# Editing an antibody against a clostridial nucleotidyltransferase domain

The starting design is an antibody Fv set against a putative nucleotidyltransferase domain-containing protein from Clostridia. All structures and binding effects here are model predictions, not experimental measurements.

Target: MIKLTEEELKIVKNILKNYASDLEVLVFGSRATGKVHKHSDLDIALKGKDKLDLLLVANIRDGFQESDLPFRVDIVDYHRVSPEFQKIILRKYVLLTF

Starting design: VH: EVQLQQSGTVLARPGASVKMSCEASGYTFTDHRIHWLKKRPGQGLEWIGTILPLSGVASYNQRFKGKAKLTAVTSTSTAYMELSSLTNEDSAVYYCTRRGKDEDTGKLKSYWGQGTTLTVSS VL: DIQMTQTTSSLSASLGDRVTISCRASQDISKVLTWYQQKPDGTVKLLIYYASYLQSGVPSRFSGSGSGTDYSLTISNLEQEDVANYFCQQHMIFPMTFGGGTKLEIK

Computed backbone of the complex, before any changes:
């Protein structure tokens, strides 16, 4: 269960819908598994078939930058992070479905 | 300080085209979208579209596809909007805006140009 | 497109009053609603975002509330500097859309 309000989750899905509907969207970090407060970051790993187009990732980051969410949203491309970080993501994540 | 400086008042005839500008300063122009809005007297604002200067890719309100064309020139930090096939319904004040979170506070900020008045008359 | 309706186009009130300006969306916008103030000189300020979060430098006598389709802006202890046009904006779903505005005057 992703630790977001219903309204926050709708915002997140709405931003991602146009860019990431064909990707696995992995929520990890504190909002997936841990203790959260109102301003805790939202950590998202995008997992496609291969490395994502950098402009696609930039558009997603810009959508969150313009959004009303009261916390930062950190976006990483699963295939561009280290194998060690991939293991961290996969150990404790929740899949975001549209 | 973030500033958006828009070009001056335009008088045009029906059927003509006009290109107006929005010069940005005080931030990294390529990092933030520029939005364009239309304000007619007695009516609410309408969103025309947006452009990401980094890529030059624009997205439009369906109502303005074919009417408006958005471009950006990164070397001069200037966004442009061209309106074509003008009618008196295009008479309005047009704004460029930037929206985004402040790096220091994390709070949302909105920056507006001063507006460009377009009058279309025969 | 999501229609944003502000049914009151103008409002006249006295100094010190509490006034409430309503904004209704034609469908759920999940609190993705911004209130703006446009002063008579044309300058526009963002007052409130995410329906209820107060922008830096905005007096605490301004507040916002609402969810789903119904939102409101409340101004307590009305002051002369509050003479302005107030309009709401949703950006949950493109195209982003705006209310028609409510012009506030002091009688």
């Amino acid at each position: 269960m992703i630790k977001l309000t219903e309204e926050e989750l709708k915002i997140v899905k709405n931003i991602l819908k146009n860019y990431a509907s064909d990707l696995e969207v992995l929520v990890f970090g504190s909002r997936a598994t841990g203790k959260v407060h109102k301003h805790s970051d939202l950590d998202i790993a995008l997992k496609g078939k291969d490395k994502l187009d950098l402009l696609l990732v930039a558009n997603i980051r810009d959508g969150f930058q313009e959004s009303d969410l009261p916390f930062r949203v950190d976006i990483v491309d699963y295939h561009r992070v280290s194998p060690e970080f991939q293991k961290i993501i996969l150990r404790k994540y929740v899949l975001l479905t549209f | 300080e973030v500033q958006l400086q828009q070009s001056g008042t335009v008088l045009a005839r029906p059927g003509a085209s006009v290109k107006m500008s929005c010069e940005a300063s005080g931030y990294t122009f390529t990092d933030h979208r520029i939005h364009w809005l239309k304000k007619r007297p007695g009516q609410g604002l309408e969103w025309i579209g947006t452009i990401l200067p980094l890529s030059g890719v624009a997205s439009y309100n369906q109502r303005f596809k074919g009417k408006a064309k958005l471009t950006a020139v990164t070397s001069t930090s200037t966004a442009y909007m061209e309106l074509s096939s003008l009618t008196n319904e295009d008479s309005a004040v047009y704004y460029c805006t930037r929206r985004g979170k402040d790096e220091d506070t994390g709070k949302l900020k909105s920056y507006w140009g001063q507006g460009t008045t377009l009058t279309v008359s025969s | 497109d999501i229609q944003m309706t502000q049914t009151t186009s103008s409002l006249s009130a006295s100094l010190g009053d509490r006034v409430t300006i309503s904004c209704r969306a034609s469908q759920d916008i999940s609190k993705v609603l911004t209130w703006y103030q446009q002063k008579p000189d044309g300058t526009v300020k963002l007052l409130i975002y995410y329906a209820s979060y107060l922008q830096s430098g905005v007096p605490s006598r301004f507040s916002g509330s609402g969810s789903g389709t119904d939102y409101s802006l409340t101004i307590s202890n009305l002051e002369q500097e509050d003479v302005a046009n107030y309009f709401c904006q949703q950006h949950m779903i493109f195209p982003m859309t705006f209310g028609g505005g409510t012009k506030l005057e002091i009688k």

Numbering runs sequentially along each chain. H: and L: mark the antibody's heavy and light chains, and target residues have no prefix.

The heavy chain sits on the target helix that runs from L55 to E66, while the light chain covers the helical residues E7 to N14 and the loop around P70. Both reach D68. Each design is compared with the template, the best sequence up to that point.

## H:S110T/L:Y53K

H:S110, in CDR-H3, has no lasting contact with the target. L:Y53, in CDR-L2, hydrogen-bonds to K38 and rests against P70.

Computed binding goes down, and the model cannot place the antibody reliably, so the template stays. A lysine beside K38 could be repelled, and it offers proline no ring to lie against.

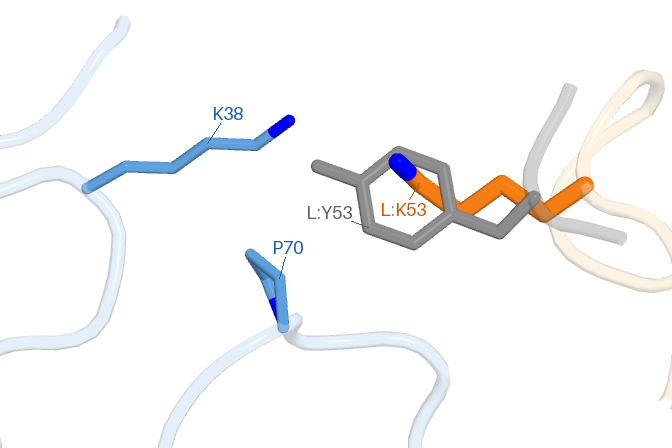
L:Y53K near K38 and P70, with the old side chain in gray, the new one in orange and target residues in blue. The close-ups each come from a single predicted structure, whose polar contacts are dashed; the text follows the consensus of the predictions, so the two can differ.

## H:R33Y/L:Y53N

H:R33, in CDR-H1, forms a salt bridge with D62 and a hydrogen bond with N59. L:Y53 again starts from its place by K38 and P70.

This pair is expected to hurt badly and is dropped. No trustworthy pose emerges, but tyrosine cannot replace arginine's charge, and asparagine is probably too short to cover P70.

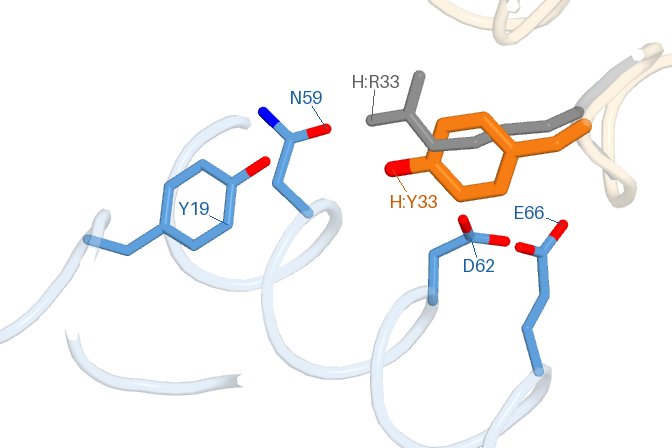
H:R33Y laid onto the template's pose, with target residues Y19, N59, D62 and E66.

## L:D28W/L:H91Y

L:D28, in CDR-L1, pairs its charge with K10. L:H91, in CDR-L3, only grazes E66, S67 and D68.

By the model, this design is much less likely to bind, and its position is uncertain. Tryptophan gives up a salt bridge, while tyrosine may crowd the loop at D68. Neither edit is kept.

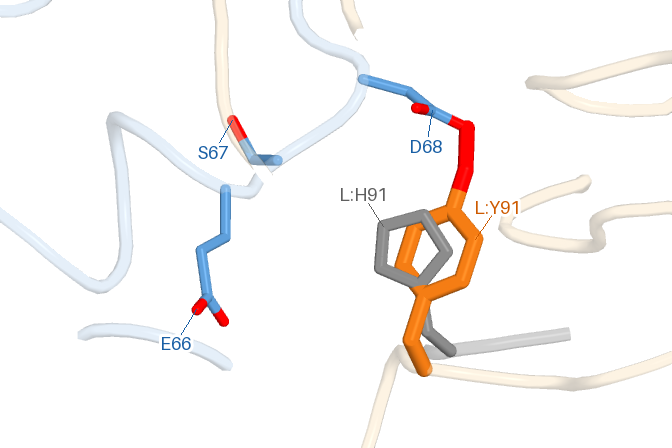
L:H91Y beside E66, S67 and D68.

## H:L52Y/H:K101R

H:L52, in CDR-H2, brushes L55 and N59. H:K101, in CDR-H3, lies along Q65 and hydrogen-bonds to the backbone of F64, Q65, S67 and L69.

Computed binding goes up, making this the template. The tyrosine spreads over A58, N59 and D62, and the arginine bonds to the backbone of Q65, S67 and L69. H:D31 and H:H32 gain hydrogen bonds to Q65, although the light chain loses some packing on E7 and I11.

A broad ring plausibly covers the helix better than leucine, and arginine is well shaped to reach several carbonyls. Either edit could be responsible.

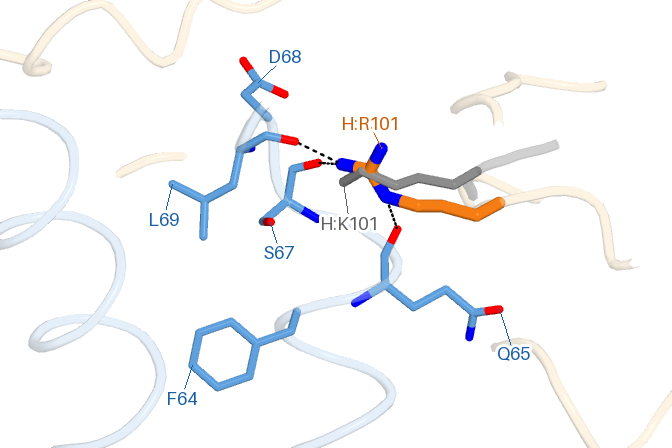
H:K101R among F64, Q65, S67, D68 and L69.

## H:E103K/L:Y53N

H:E103, in CDR-H3, makes no consistent contact, while L:Y53 now leans on K38 and P70.

The edits are expected to hurt, and the template is unchanged. Neither new side chain holds on to the target. Losing the ring's packing is the simplest explanation, though the charge reversal could act indirectly.

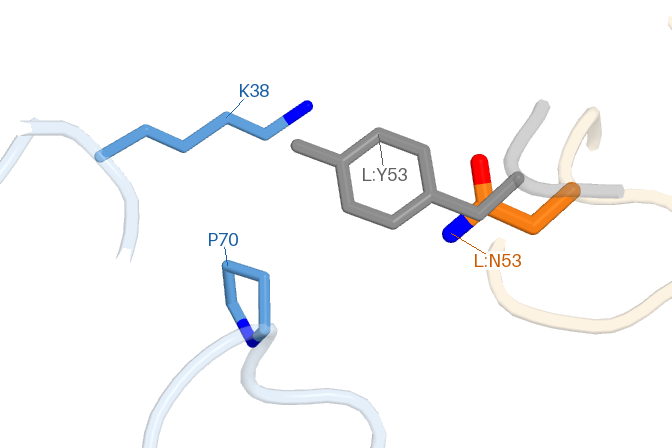
L:Y53N with K38 and P70.

## H:S55T/L:V32T

H:S55, in CDR-H2, sits against L55. L:V32, in CDR-L1, sits against I11.

Computed binding rises sharply, and both edits join the template. H:T55 still meets L55, and L:T32 touches D68 as well as I11. L:S30 regains E7, while L:H91 loses a hydrogen bond to D68.

Threonine adds a methyl beside the leucine in one place and a hydroxyl near the aspartate in the other. Both seem suitable, but such modest contact changes do not fully explain the size of the gain.

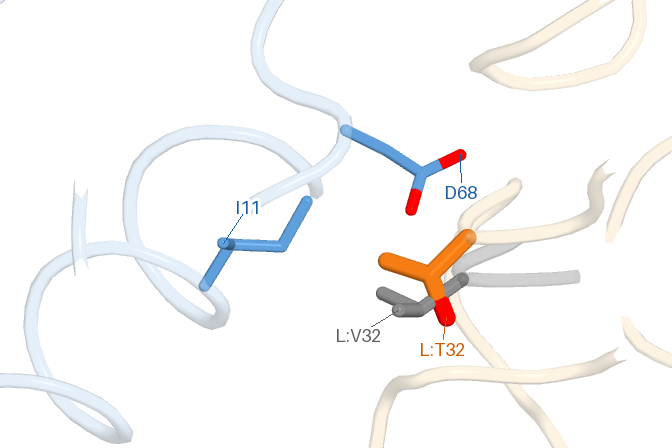
L:V32T with I11 and D68.

## H:R99N/L:T34H

H:R99, in CDR-H3, forms a salt bridge with D68 and bonds to the backbone of E66. L:T34, in CDR-L1, also hydrogen-bonds to D68.

The model finds this design far less likely to bind, so it is set aside. The histidine keeps a bond to D68, but the asparagine loses hold of the target. That points to the missing arginine, whose length and charge suit this acidic patch.

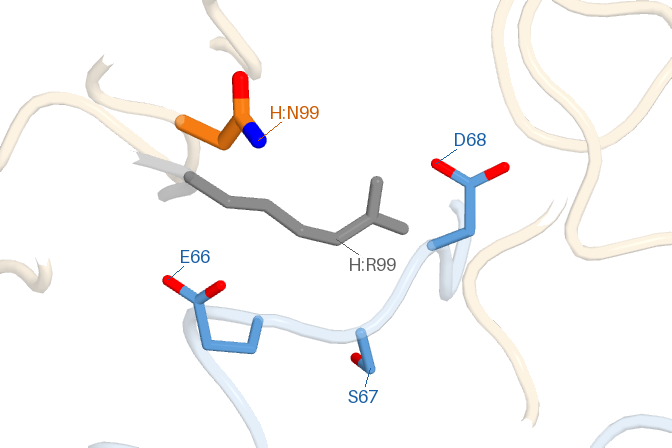
H:R99N near E66, S67 and D68.

## L:L33I/L:Y50A

L:L33, in CDR-L1, hardly reaches D68. L:Y50, in CDR-L2, packs against I11, D68 and P70, and its backbone bonds to D68.

Computed binding falls steeply, and the template stands. Isoleucine stays as marginal as leucine was, while alanine retains only D68. The likely cost is the ring that spanned the nonpolar side chains of I11 and P70.

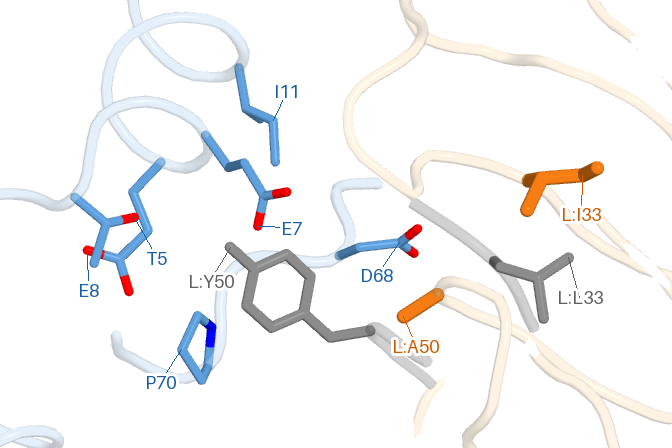
L:Y50A and L:L33I, with target residues T5, E7, E8, I11, D68 and P70.

## H:G100F/L:I93L

H:G100, in CDR-H3, just skims Q65. L:I93, in CDR-L3, has no stable partner on the target.

Together the edits are expected to hurt a great deal, and neither is carried forward. Phenylalanine still only skims Q65, leucine grazes N14 and K17, and H:D31 and H:H32 let go of Q65. The loop may need glycine's small size or flexibility between its arginines.

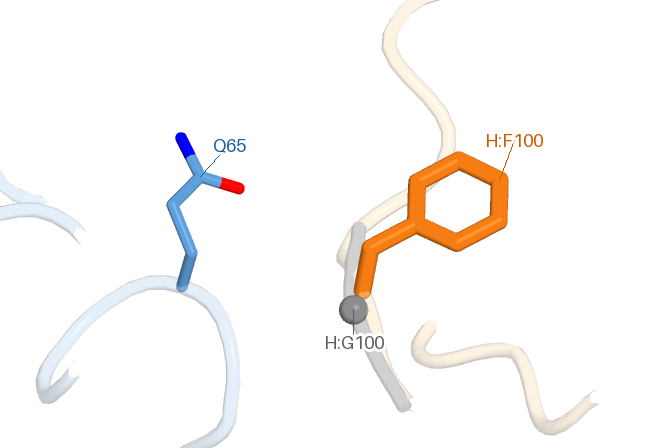
H:G100F next to Q65.

## H:R33Y/L:Y50L

H:R33 holds N59 and D62 and now also lies against E66. L:Y50 spans I11, D68 and P70.

Binding becomes much less likely, by the model, which finds no dependable pose. The template stays. Removing a salt bridge and a broad ring together may loosen both chains' hold, though their shares cannot be separated.

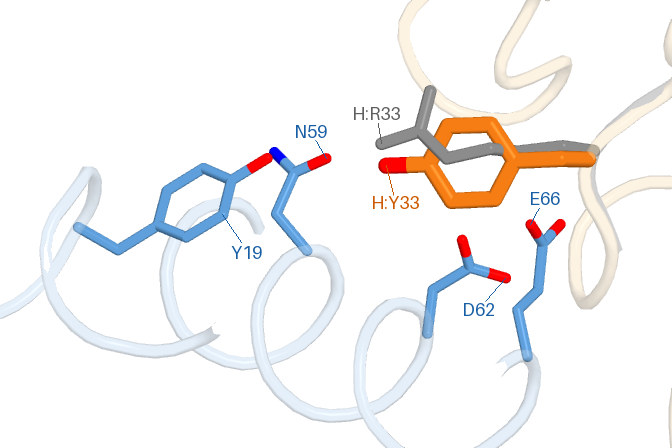
H:R33Y overlaid on the template's pose, with target residues Y19, N59, D62 and E66.

## H:L108Y/L:Y53W

H:L108, in CDR-H3, packs against E66 and D68. In the current template, L:Y53 rests on H39 and P70.

Computed binding drops a long way, and the pair is discarded. Yet the tyrosine bonds to D68 and the E66 backbone, and the tryptophan covers K38, H39 and P70. Meanwhile H:R99, H:Y52 and H:D31 lose hydrogen bonds, suggesting that the extra bulk displaces established contacts.

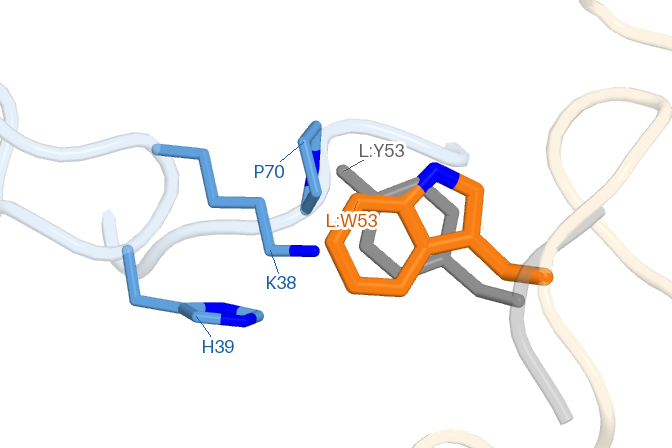
L:Y53W with K38, H39 and P70.

## H:R101K/L:Y53K

H:R101 lies along Q65 and bonds to the backbone of Q65, S67 and L69, as well as the S67 side chain. L:Y53 covers H39 and P70.

These edits are expected to hurt severely, leaving the template in place. H:K101 recovers its original backbone bonds, but H:D31 and H:H32 lose Q65. L:K53 ends up near the like charge of K38, so repulsion probably contributes.

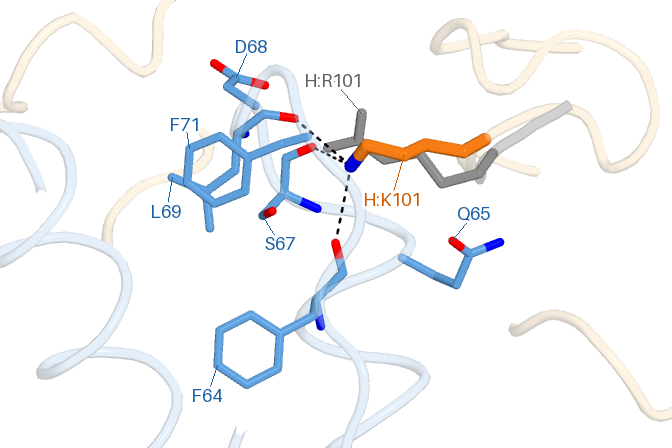
H:R101K among F64, Q65, S67, D68, L69 and F71.

## H:Y52S/H:G100L

H:Y52 covers A58, N59 and D62 and bonds to the A58 backbone. H:G100 has only a glancing contact with Q65.

The model makes this design far less likely to bind, and it is not kept. Neither replacement settles against the target, and H:R33 loses its bond to N59. Serine presumably leaves the helix uncovered, while leucine may distort CDR-H3.

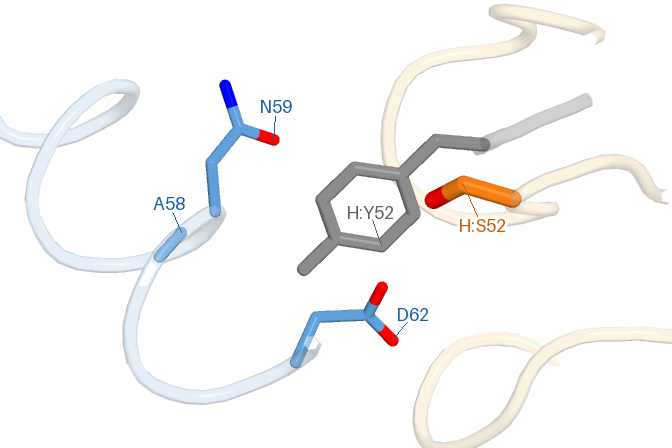
H:Y52S facing A58, N59 and D62.

## H:R101Y/L:Y49H

H:R101 grips the backbone at Q65, S67 and L69. L:Y49, a framework residue, lightly touches D68, L69 and P70.

Computed binding is about level, so the template is retained. H:Y101 keeps hydrogen bonds to Q65, S67 and L69 and extends its packing to F71 and R72. L:H49 bonds to the D68 backbone, and CDR-H3 gains bonds to R72. These gains may offset the loss of Q65 by H:D31 and H:H32.

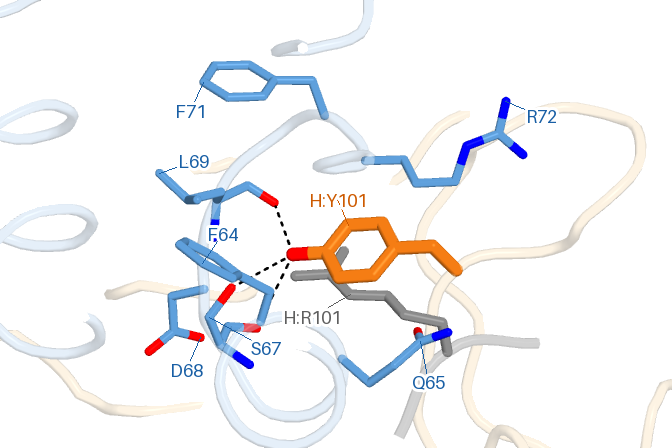
H:R101Y with F64, Q65, S67, D68, L69, F71 and R72.

## H:H35R/H:G106Q

H:H35, in CDR-H1, presses against E66 and hydrogen-bonds to it. H:G106, in CDR-H3, is only loosely in touch with R72.

Computed binding goes far down, with no reliable pose to inspect, and the edits are dropped. Arginine complements glutamate in charge but may be too long here. Replacing the glycine could also strain the loop.

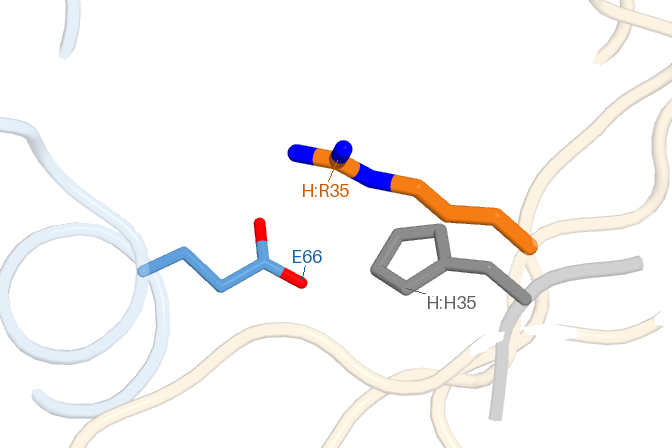
H:H35R beside E66.

## What this target wants

The best design carries H:L52Y/H:S55T/H:K101R/L:V32T. It is much more likely to bind than the start, by the model, and its interface is predicted with confidence.

Final design: VH: EVQLQQSGTVLARPGASVKMSCEASGYTFTDHRIHWLKKRPGQGLEWIGTIYPLTGVASYNQRFKGKAKLTAVTSTSTAYMELSSLTNEDSAVYYCTRRGRDEDTGKLKSYWGQGTTLTVSS VL: DIQMTQTTSSLSASLGDRVTISCRASQDISKTLTWYQQKPDGTVKLLIYYASYLQSGVPSRFSGSGSGTDYSLTISNLEQEDVANYFCQQHMIFPMTFGGGTKLEIK

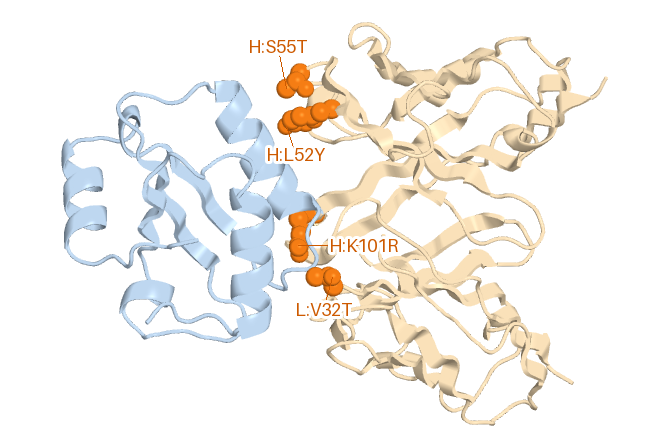
The final complex, with the target in pale blue, the antibody in pale orange and the changed side chains as orange spheres.

The predictions favor meeting the acidic stretch of D62, E66 and D68 with arginines at H:33 and H:99 and a compact hydrogen-bonding histidine at H:35. H:101 calls for a long or large polar side chain that can reach the backbone from Q65 to L69. Arginine fits, and tyrosine does about as well alongside L:Y49H.

Around that center, they favor tyrosines at H:52 over the helix, at L:50 across I11 and P70, and at L:53 on P70. Threonines suit H:55 by L55 and L:32 between I11 and D68. At the edge, L:D28 and L:K31 supply opposite charges for K10 and E7.

Since the edits came in pairs, each preference is an inference. The predictions argue against shrinking those tyrosines, removing the charge at H:33 or H:99, putting lysine near K38, and adding bulk at H:35, H:100, H:108 or L:91. Even a larger side chain that makes new contacts may cost the ones already there.